The starting design was a 71-residue helical minibinder against protoporphyrinogen oxidase from Bacillales.

Target sequence: MEKHFPIETIERCQKETEAVIQEETGDFLSRSVSYLKENTEEFLYIESPAFEAIRIDALVLEIDDVFQTYTALFGLGLQKKLREPMKSFLDANLQGDGIQYSMLFSGEDGVWDVNVTLNGMAGFDETLTLEQAVQLVVRFVADLVDAAKDGN

Starting binder: MRRTYRERREDRRDFRREERRLFRIVKKMDIESLEALKILLDRMELDDEQLKWFKDRLRFYIIMLIKEKAQ

Folding the sequences together gives this model.
Amino acid sequence: MEKHFPIETIERCQKETEAVIQEETGDFLSRSVSYLKENTEEFLYIESPAFEAIRIDALVLEIDDVFQTYTALFGLGLQKKLREPMKSFLDANLQGDGIQYSMLFSGEDGVWDVNVTLNGMAGFDETLTLEQAVQLVVRFVADLVDAAKDGN
Amino acid sequence: MRRTYRERREDRRDFRREERRLFRIVKKMDIESLEALKILLDRMELDDEQLKWFKDRLRFYIIMLIKEKAQ
Repeated sequence: MEKHFPIETIERCQKETEAVIQEETGDFLSRSVSYLKENTEEFLYIESPAFEAIRIDALVLEIDDVFQTYTALFGLGLQKKLREPMKSFLDANLQGDGIQYSMLFSGEDGVWDVNVTLNGMAGFDETLTLEQAVQLVVRFVADLVDAAKDGN
Repeated sequence: MRRTYRERREDRRDFRREERRLFRIVKKMDIESLEALKILLDRMELDDEQLKWFKDRLRFYIIMLIKEKAQ
């Protein structure tokens, strides 16, 4: 048995209503990322004990219906003053035509709501499993956090 | 600490629904109308980050649609 990324929660949710369709077990992440393109009406909501180390509380994976790209969304616990080094990292580390991201700071909660296109991340390929995509995002976010804090 | 990402996402549910509805309308516009809308968007100055993101997404979508409709 392979050791897998530690998962606390996996929920399949309806985009339109935000309602939980079904809670899944970790085995669900063995599916291809193509699950998201085959079910564009859903998003995946994921919680993991590993997320605390990279300053996020949860990860959402979904298809951007407009651009048909794979999207990771999360709340990132970094200070507002780190906007510029965060932007610099994202500009330098997301590649490809039409690759988009947003960073919206929530003053009330003191966190960033971040939206990034996975298709622009080094190592992304539509043949990945969902687990591999989660791991890719975790590595990307860890690098983002390090760059933002070290950017001085 | 206060709200989770899930809660903030849920608070913006209505905005996302209207955004999706608008994009479906824009998808049906002809090339002339899309070009006119793009010109107007390019002249808008916005200071709200969520609206700037929405404007940028709409602009990119219009460019894509014009290319598709022109063959």

All structures and binding effects here were computed, not measured, and may be mistaken.

The binder's first helix presented a row of arginines to acidic target residues, including Glu11, Glu18, Glu62 and Asp113, and set its Tyr5 against target Val60, Leu73 and Phe74. The preceding loop reached target Glu108 and Asp109. Helix 3 lay across target Val66, Phe67 and the stretch from Gln100 to Leu104. Each mutant was compared with its parent, the best design up to that point.

## Arg3Asn + Arg17Lys

Arg3Asn + Arg17Lys was predicted to be tolerated, with no clear gain, so the parent stayed. In the binder's loop, Asn3 gave up salt bridges to target Glu108 and Asp109 but kept the packing and backbone hydrogen bond with Asp109. Lys17 in helix 1 rested against target Glu16, which the arginine had only grazed.

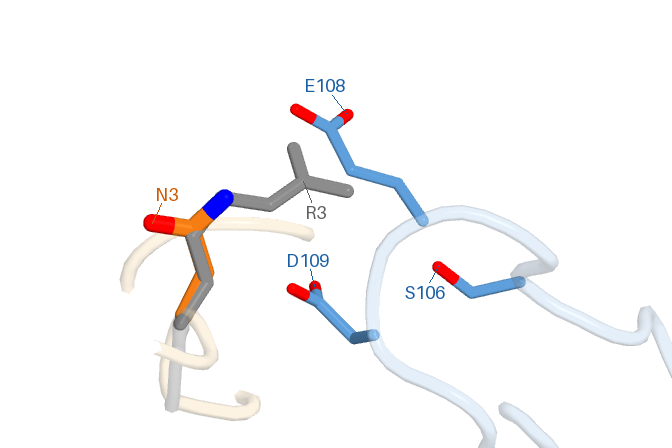
Arg3Asn, with the old side chain in gray, the new one in orange, and target Ser106, Glu108 and Asp109 in blue. Each close-up shows one of several predicted models, with close polar atoms joined by dashes; the text follows the consensus of the predictions, so the two can differ.

## Arg9Lys

With Arg9Lys, the modelled interaction got weaker. Arg9 in helix 1 had paired with both Glu18 and Glu62 of the target while lying against Phe43. Lysine kept only the packing with Glu18. Positive charge alone apparently could not replace arginine's reach and broad guanidinium group.

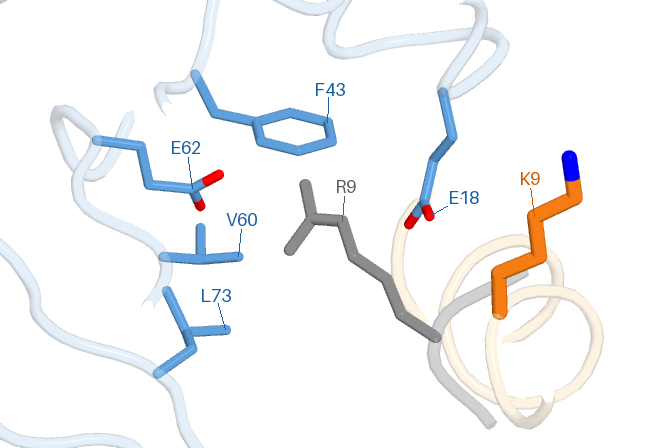
Arg9Lys among target Glu18, Phe43 and Glu62.

## Gln50Ala

Gln50Ala was predicted to be advantageous, and this mutant became the parent. Alanine in helix 3 still touched target Leu104. Nearby, binder Trp53 gained a hydrogen bond to the backbone of target Met103, and binder Arg57 met target Val66. A small, helix-favoring residue may have let the helix settle more closely.

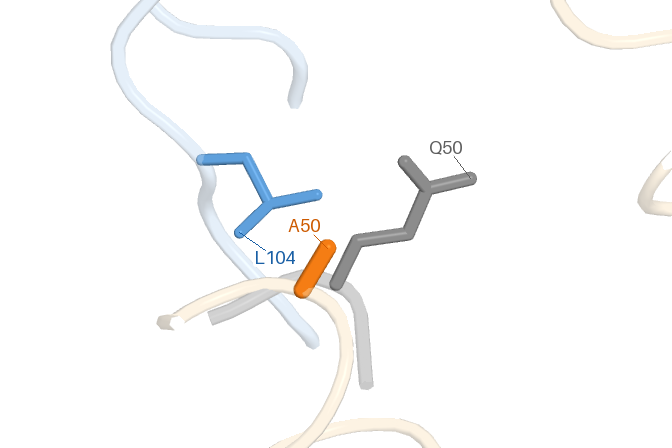
Gln50Ala beside target Leu104.

## Arg9Met

The predicted effect of Arg9Met was strongly negative. Methionine preserved the packing against target Glu18 and Phe43 but could form neither salt bridge. Binder Arg16 picked up target Glu62, as it had in the lysine mutant, yet this seemed a poor substitute for pairing from position 9.

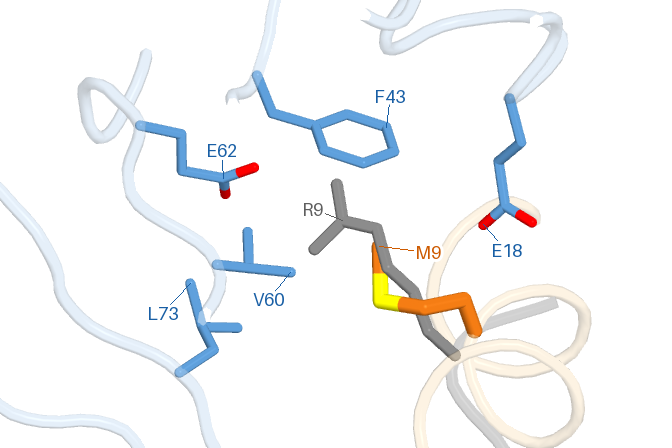
Arg9Met with target Glu18, Phe43 and Glu62.

## Arg3Phe

Arg3Phe made the modelled interaction much weaker. The ring moved onto target Val111, abandoning Glu108 and Asp109, and the binder shifted, its Arg9 losing the bridge to target Glu62. Asparagine had been tolerated without the loop's salt bridges, so the lost backbone hydrogen bond and altered pose were the likelier causes.

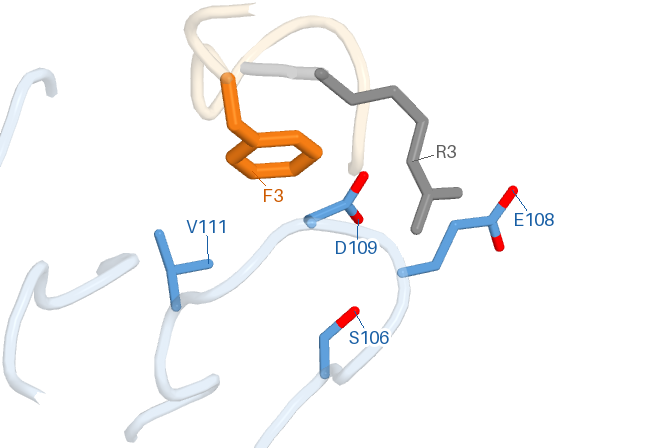
Arg3Phe near target Glu108, Asp109 and Val111.

## Arg2Asn + Arg12Tyr

Arg2Asn + Arg12Tyr had a negative predicted effect. Loop residue 2 lost its contact with target Asp109. In helix 1, Tyr12 traded a salt bridge with target Asp113 for packing against Leu73 and a hydrogen bond to Asn115. Binder Tyr5 lost target Leu73 and its backbone bond to Asp57, suggesting competition between the tyrosines, though neither mutation was tested alone.

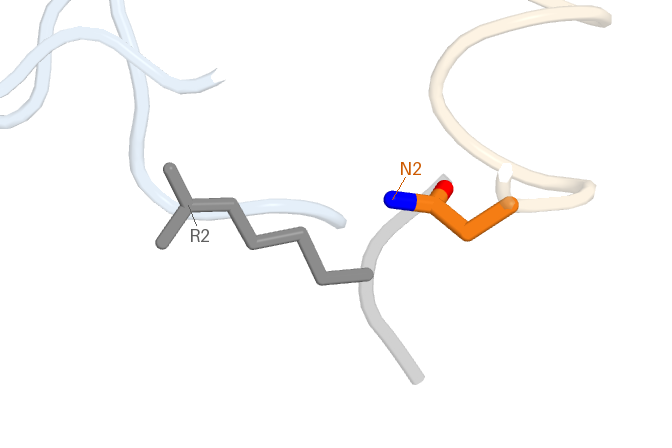
Arg2Asn, with the old binder overlaid on the new pose and no target residue near enough to draw.

## Arg9Tyr + Phe60Met

Arg9Tyr + Phe60Met was predicted to be severely damaging. Tyr9 kept the packing against target Glu18 and Phe43, but offered only a hydrogen bond to Glu62 in place of the salt bridges. Met60 in helix 3 touched the same residues as phenylalanine. Given the earlier substitutions, position 9 was the more probable cause.

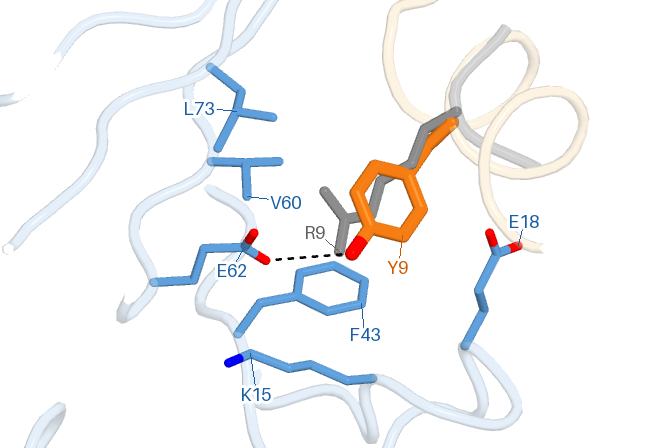
Arg9Tyr among target Lys15, Glu18, Phe43 and Glu62.

## Arg6Trp + Arg16His

For Arg6Trp + Arg16His, the modelled interaction got far weaker. Trp6 spread over target Cys13, Glu18, Val20, Phe43 and Tyr45, but lost the salt bridge to Glu11 and the hydrogen bond to Glu18's backbone. His16 lost the bridge to target Glu18 and found no stable partner. Added hydrophobic contact apparently did not repay these combined losses along helix 1.

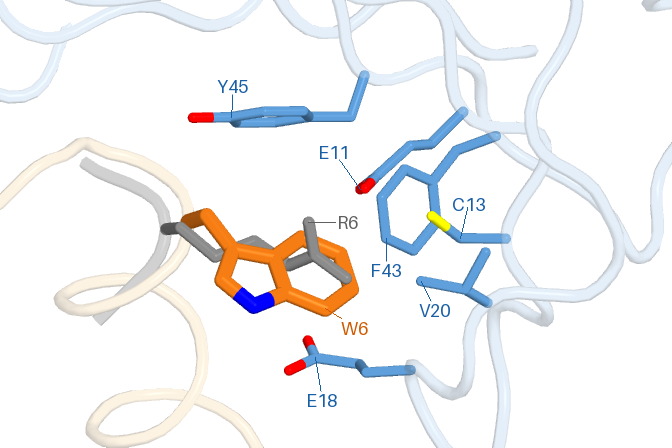
Arg6Trp with target Glu11, Cys13, Val20, Phe43 and Tyr45.

## Glu49Phe + Arg57Met

The predicted effect of Glu49Phe + Arg57Met was negative. Each mutation removed a salt bridge from helix 3, Glu49's with target Arg83 and Arg57's with target Asp64. Phe49 hardly reached the target, while Met57 lay against target Phe67 and Ile99. Lost charge pairing was a plausible cause, but the contributions could not be separated.

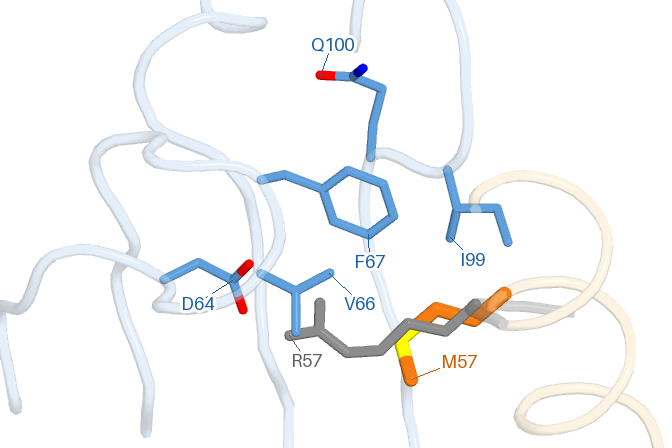
Arg57Met near target Asp64, Phe67 and Ile99.

## Phe60Ala

Phe60Ala left the modelled interaction about unchanged and was not carried forward. Alanine kept contact with target Phe67 while losing Gly98 and Gln100, so the large ring appeared dispensable at this part of helix 3.

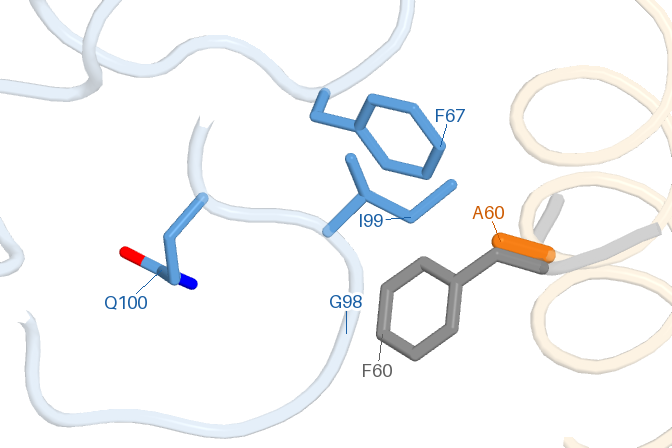
Phe60Ala beside target Phe67, Gly98 and Gln100.

## Tyr5Trp + Trp53Ser

Tyr5Trp + Trp53Ser was predicted to be damaging. Trp5 stayed on the target's hydrophobic patch and added Tyr45, but lost the backbone hydrogen bond to Asp57 and the contact with Asp113. Ser53 only brushed target Ser102, whereas tryptophan had covered Tyr101 and Ser102 and bonded to Met103's backbone. Either change could have contributed.

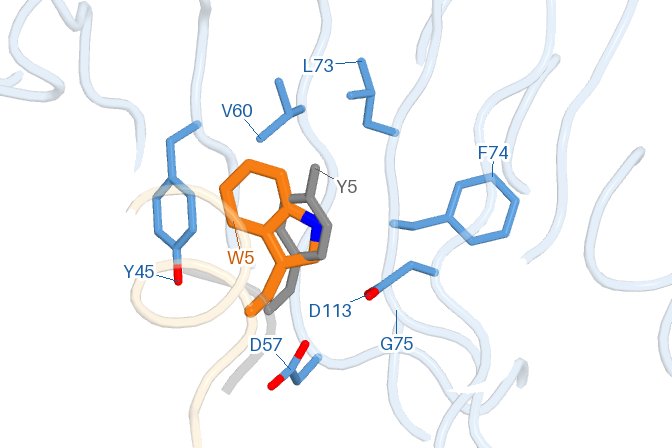
Tyr5Trp among target Tyr45, Asp57, Val60, Leu73 and Phe74.

## Trp53His

Trp53His was predicted to be tolerated, and the parent was retained. Histidine touched only Ser102 of the target, giving up Tyr101 and the hydrogen bond to Met103. That bond, which had appeared with Gln50Ala, therefore seemed to matter little.

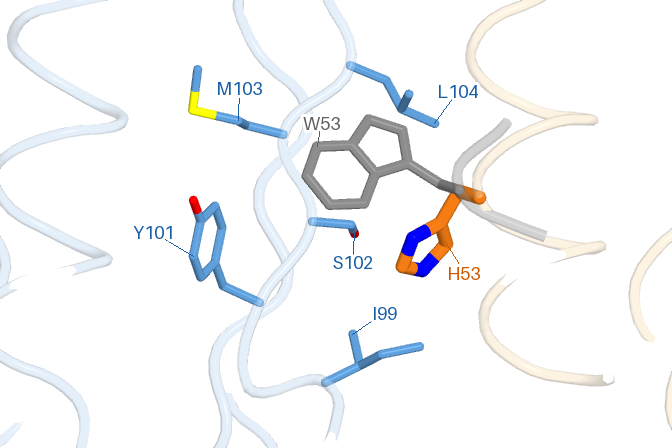
Trp53His alongside target Tyr101, Ser102 and Met103.

## Tyr5Trp + Trp53His

With Tyr5Trp + Trp53His, the modelled interaction got weaker. His53 again held only target Ser102, and Trp5 again lost target Asp57 and Asp113. Because Trp53His alone had been neutral, this implicated Tyr5Trp. The bulkier ring may have unsettled the start of helix 1, where binder Arg8 also lost its bridge to target Asp109.

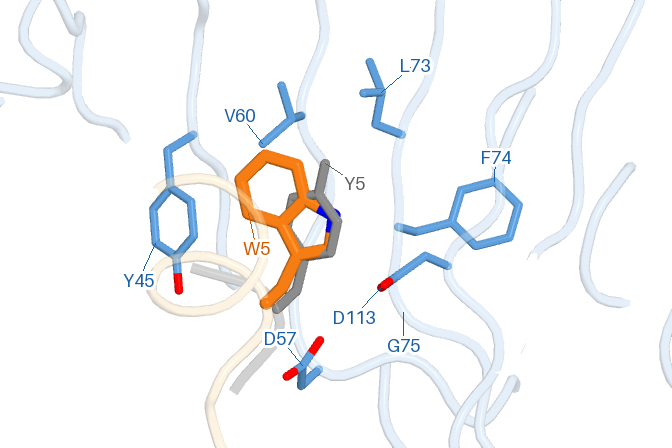
Tyr5Trp with target Asp57, Val60, Leu73 and Asp113.

## Phe23Arg + Ala50Arg

Phe23Arg + Ala50Arg had a strongly negative predicted effect. Arg23 in helix 1 exchanged hydrophobic contact with target Val66 for a salt bridge to Asp64. Arg50 still touched target Leu104 but restored bulk where trimming had helped. Farther away, binder Tyr5 lost target Leu73. Either arginine might have disturbed the fit, despite the new charge pair.

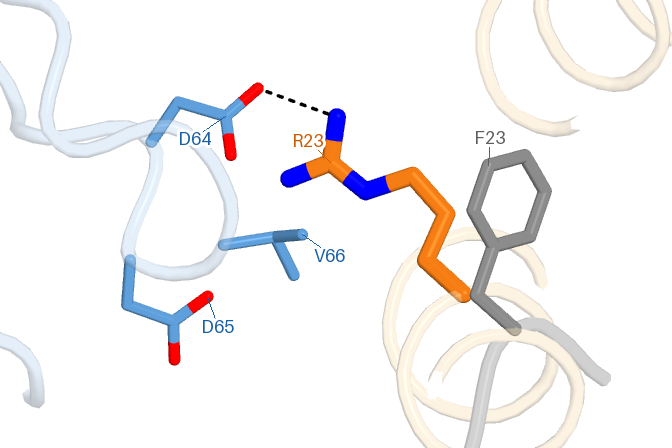
Phe23Arg near target Asp64, Asp65 and Val66.

## Trp53Ile + Phe60Tyr

Trp53Ile + Phe60Tyr made the modelled interaction stronger, and both mutations joined Gln50Ala in the parent. Ile53 kept only target Ser102, while Tyr60 kept target Phe67 and Gly98 but not Gln100. Binder Arg2 gained target Val111, and binder Glu49 lost its bridge to target Arg83. These contacts did not explain the gain, and neither mutation could be credited alone.

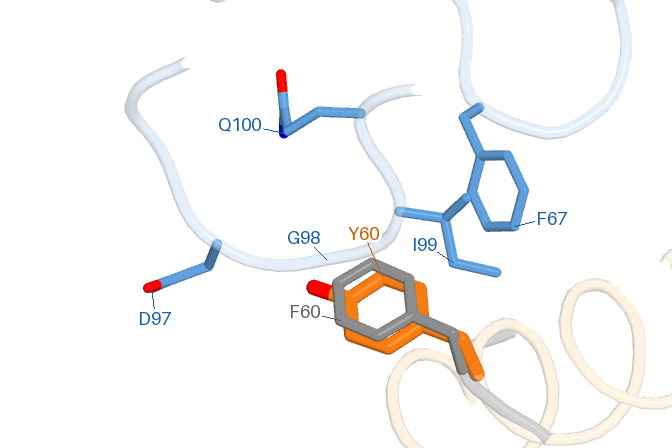
Phe60Tyr beside target Phe67, Gly98 and Gln100.

## Thr4Gly + Tyr5Leu

Thr4Gly + Tyr5Leu was predicted to be damaging. Loop residue Thr4 had only skimmed target Asp57, and glycine made no lasting contact. Leu5 left target Val60, Leu73 and Phe74 for Glu47 and Asp57, losing the backbone hydrogen bond. Leaving the hydrophobic patch probably hurt, though glycine's flexibility may have contributed.

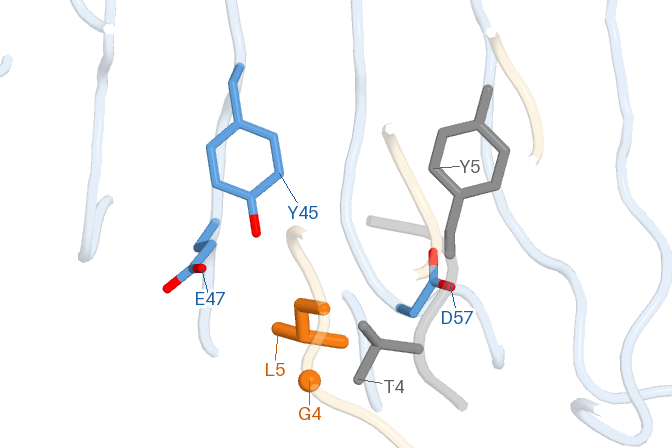
Thr4Gly + Tyr5Leu near target Tyr45, Glu47 and Asp57, with the old binder overlaid on the new pose.

## The resulting design

The best design carried Gln50Ala + Trp53Ile + Phe60Tyr, all in helix 3. Its modelled interaction was stronger than the starting design's, and its interface was predicted with confidence.

Final binder: MRRTYRERREDRRDFRREERRLFRIVKKMDIESLEALKILLDRMELDDEALKIFKDRLRYYIIMLIKEKAQ

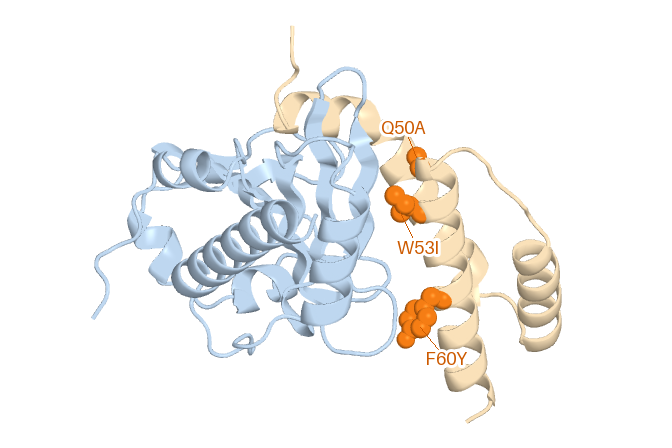
The final complex, with the target in pale blue, the binder in pale orange and the side chains changed from the start as orange spheres.

## What the target wants

The predictions favored an arginine-rich first helix facing the target's acidic surface. The clearest case was binder Arg9, bridging target Glu18 and Glu62, where even lysine fell short. Binder Arg6, Arg12, Arg16 and Arg57 also formed salt bridges, and Phe23 covered target Val66, but these were changed only in double mutants. At binder position 5, tyrosine appeared to suit the hydrophobic patch better than tryptophan or leucine. Position 3 accepted arginine or asparagine, both keeping the backbone bond to target Asp109.

Helix 3 allowed more variety, with alanine favored at 50, and isoleucine at 53 together with tyrosine at 60. The predictions argued against trading the salt-bridging arginines for aromatic or hydrophobic residues, resizing Tyr5, and placing arginines at both 23 and 50.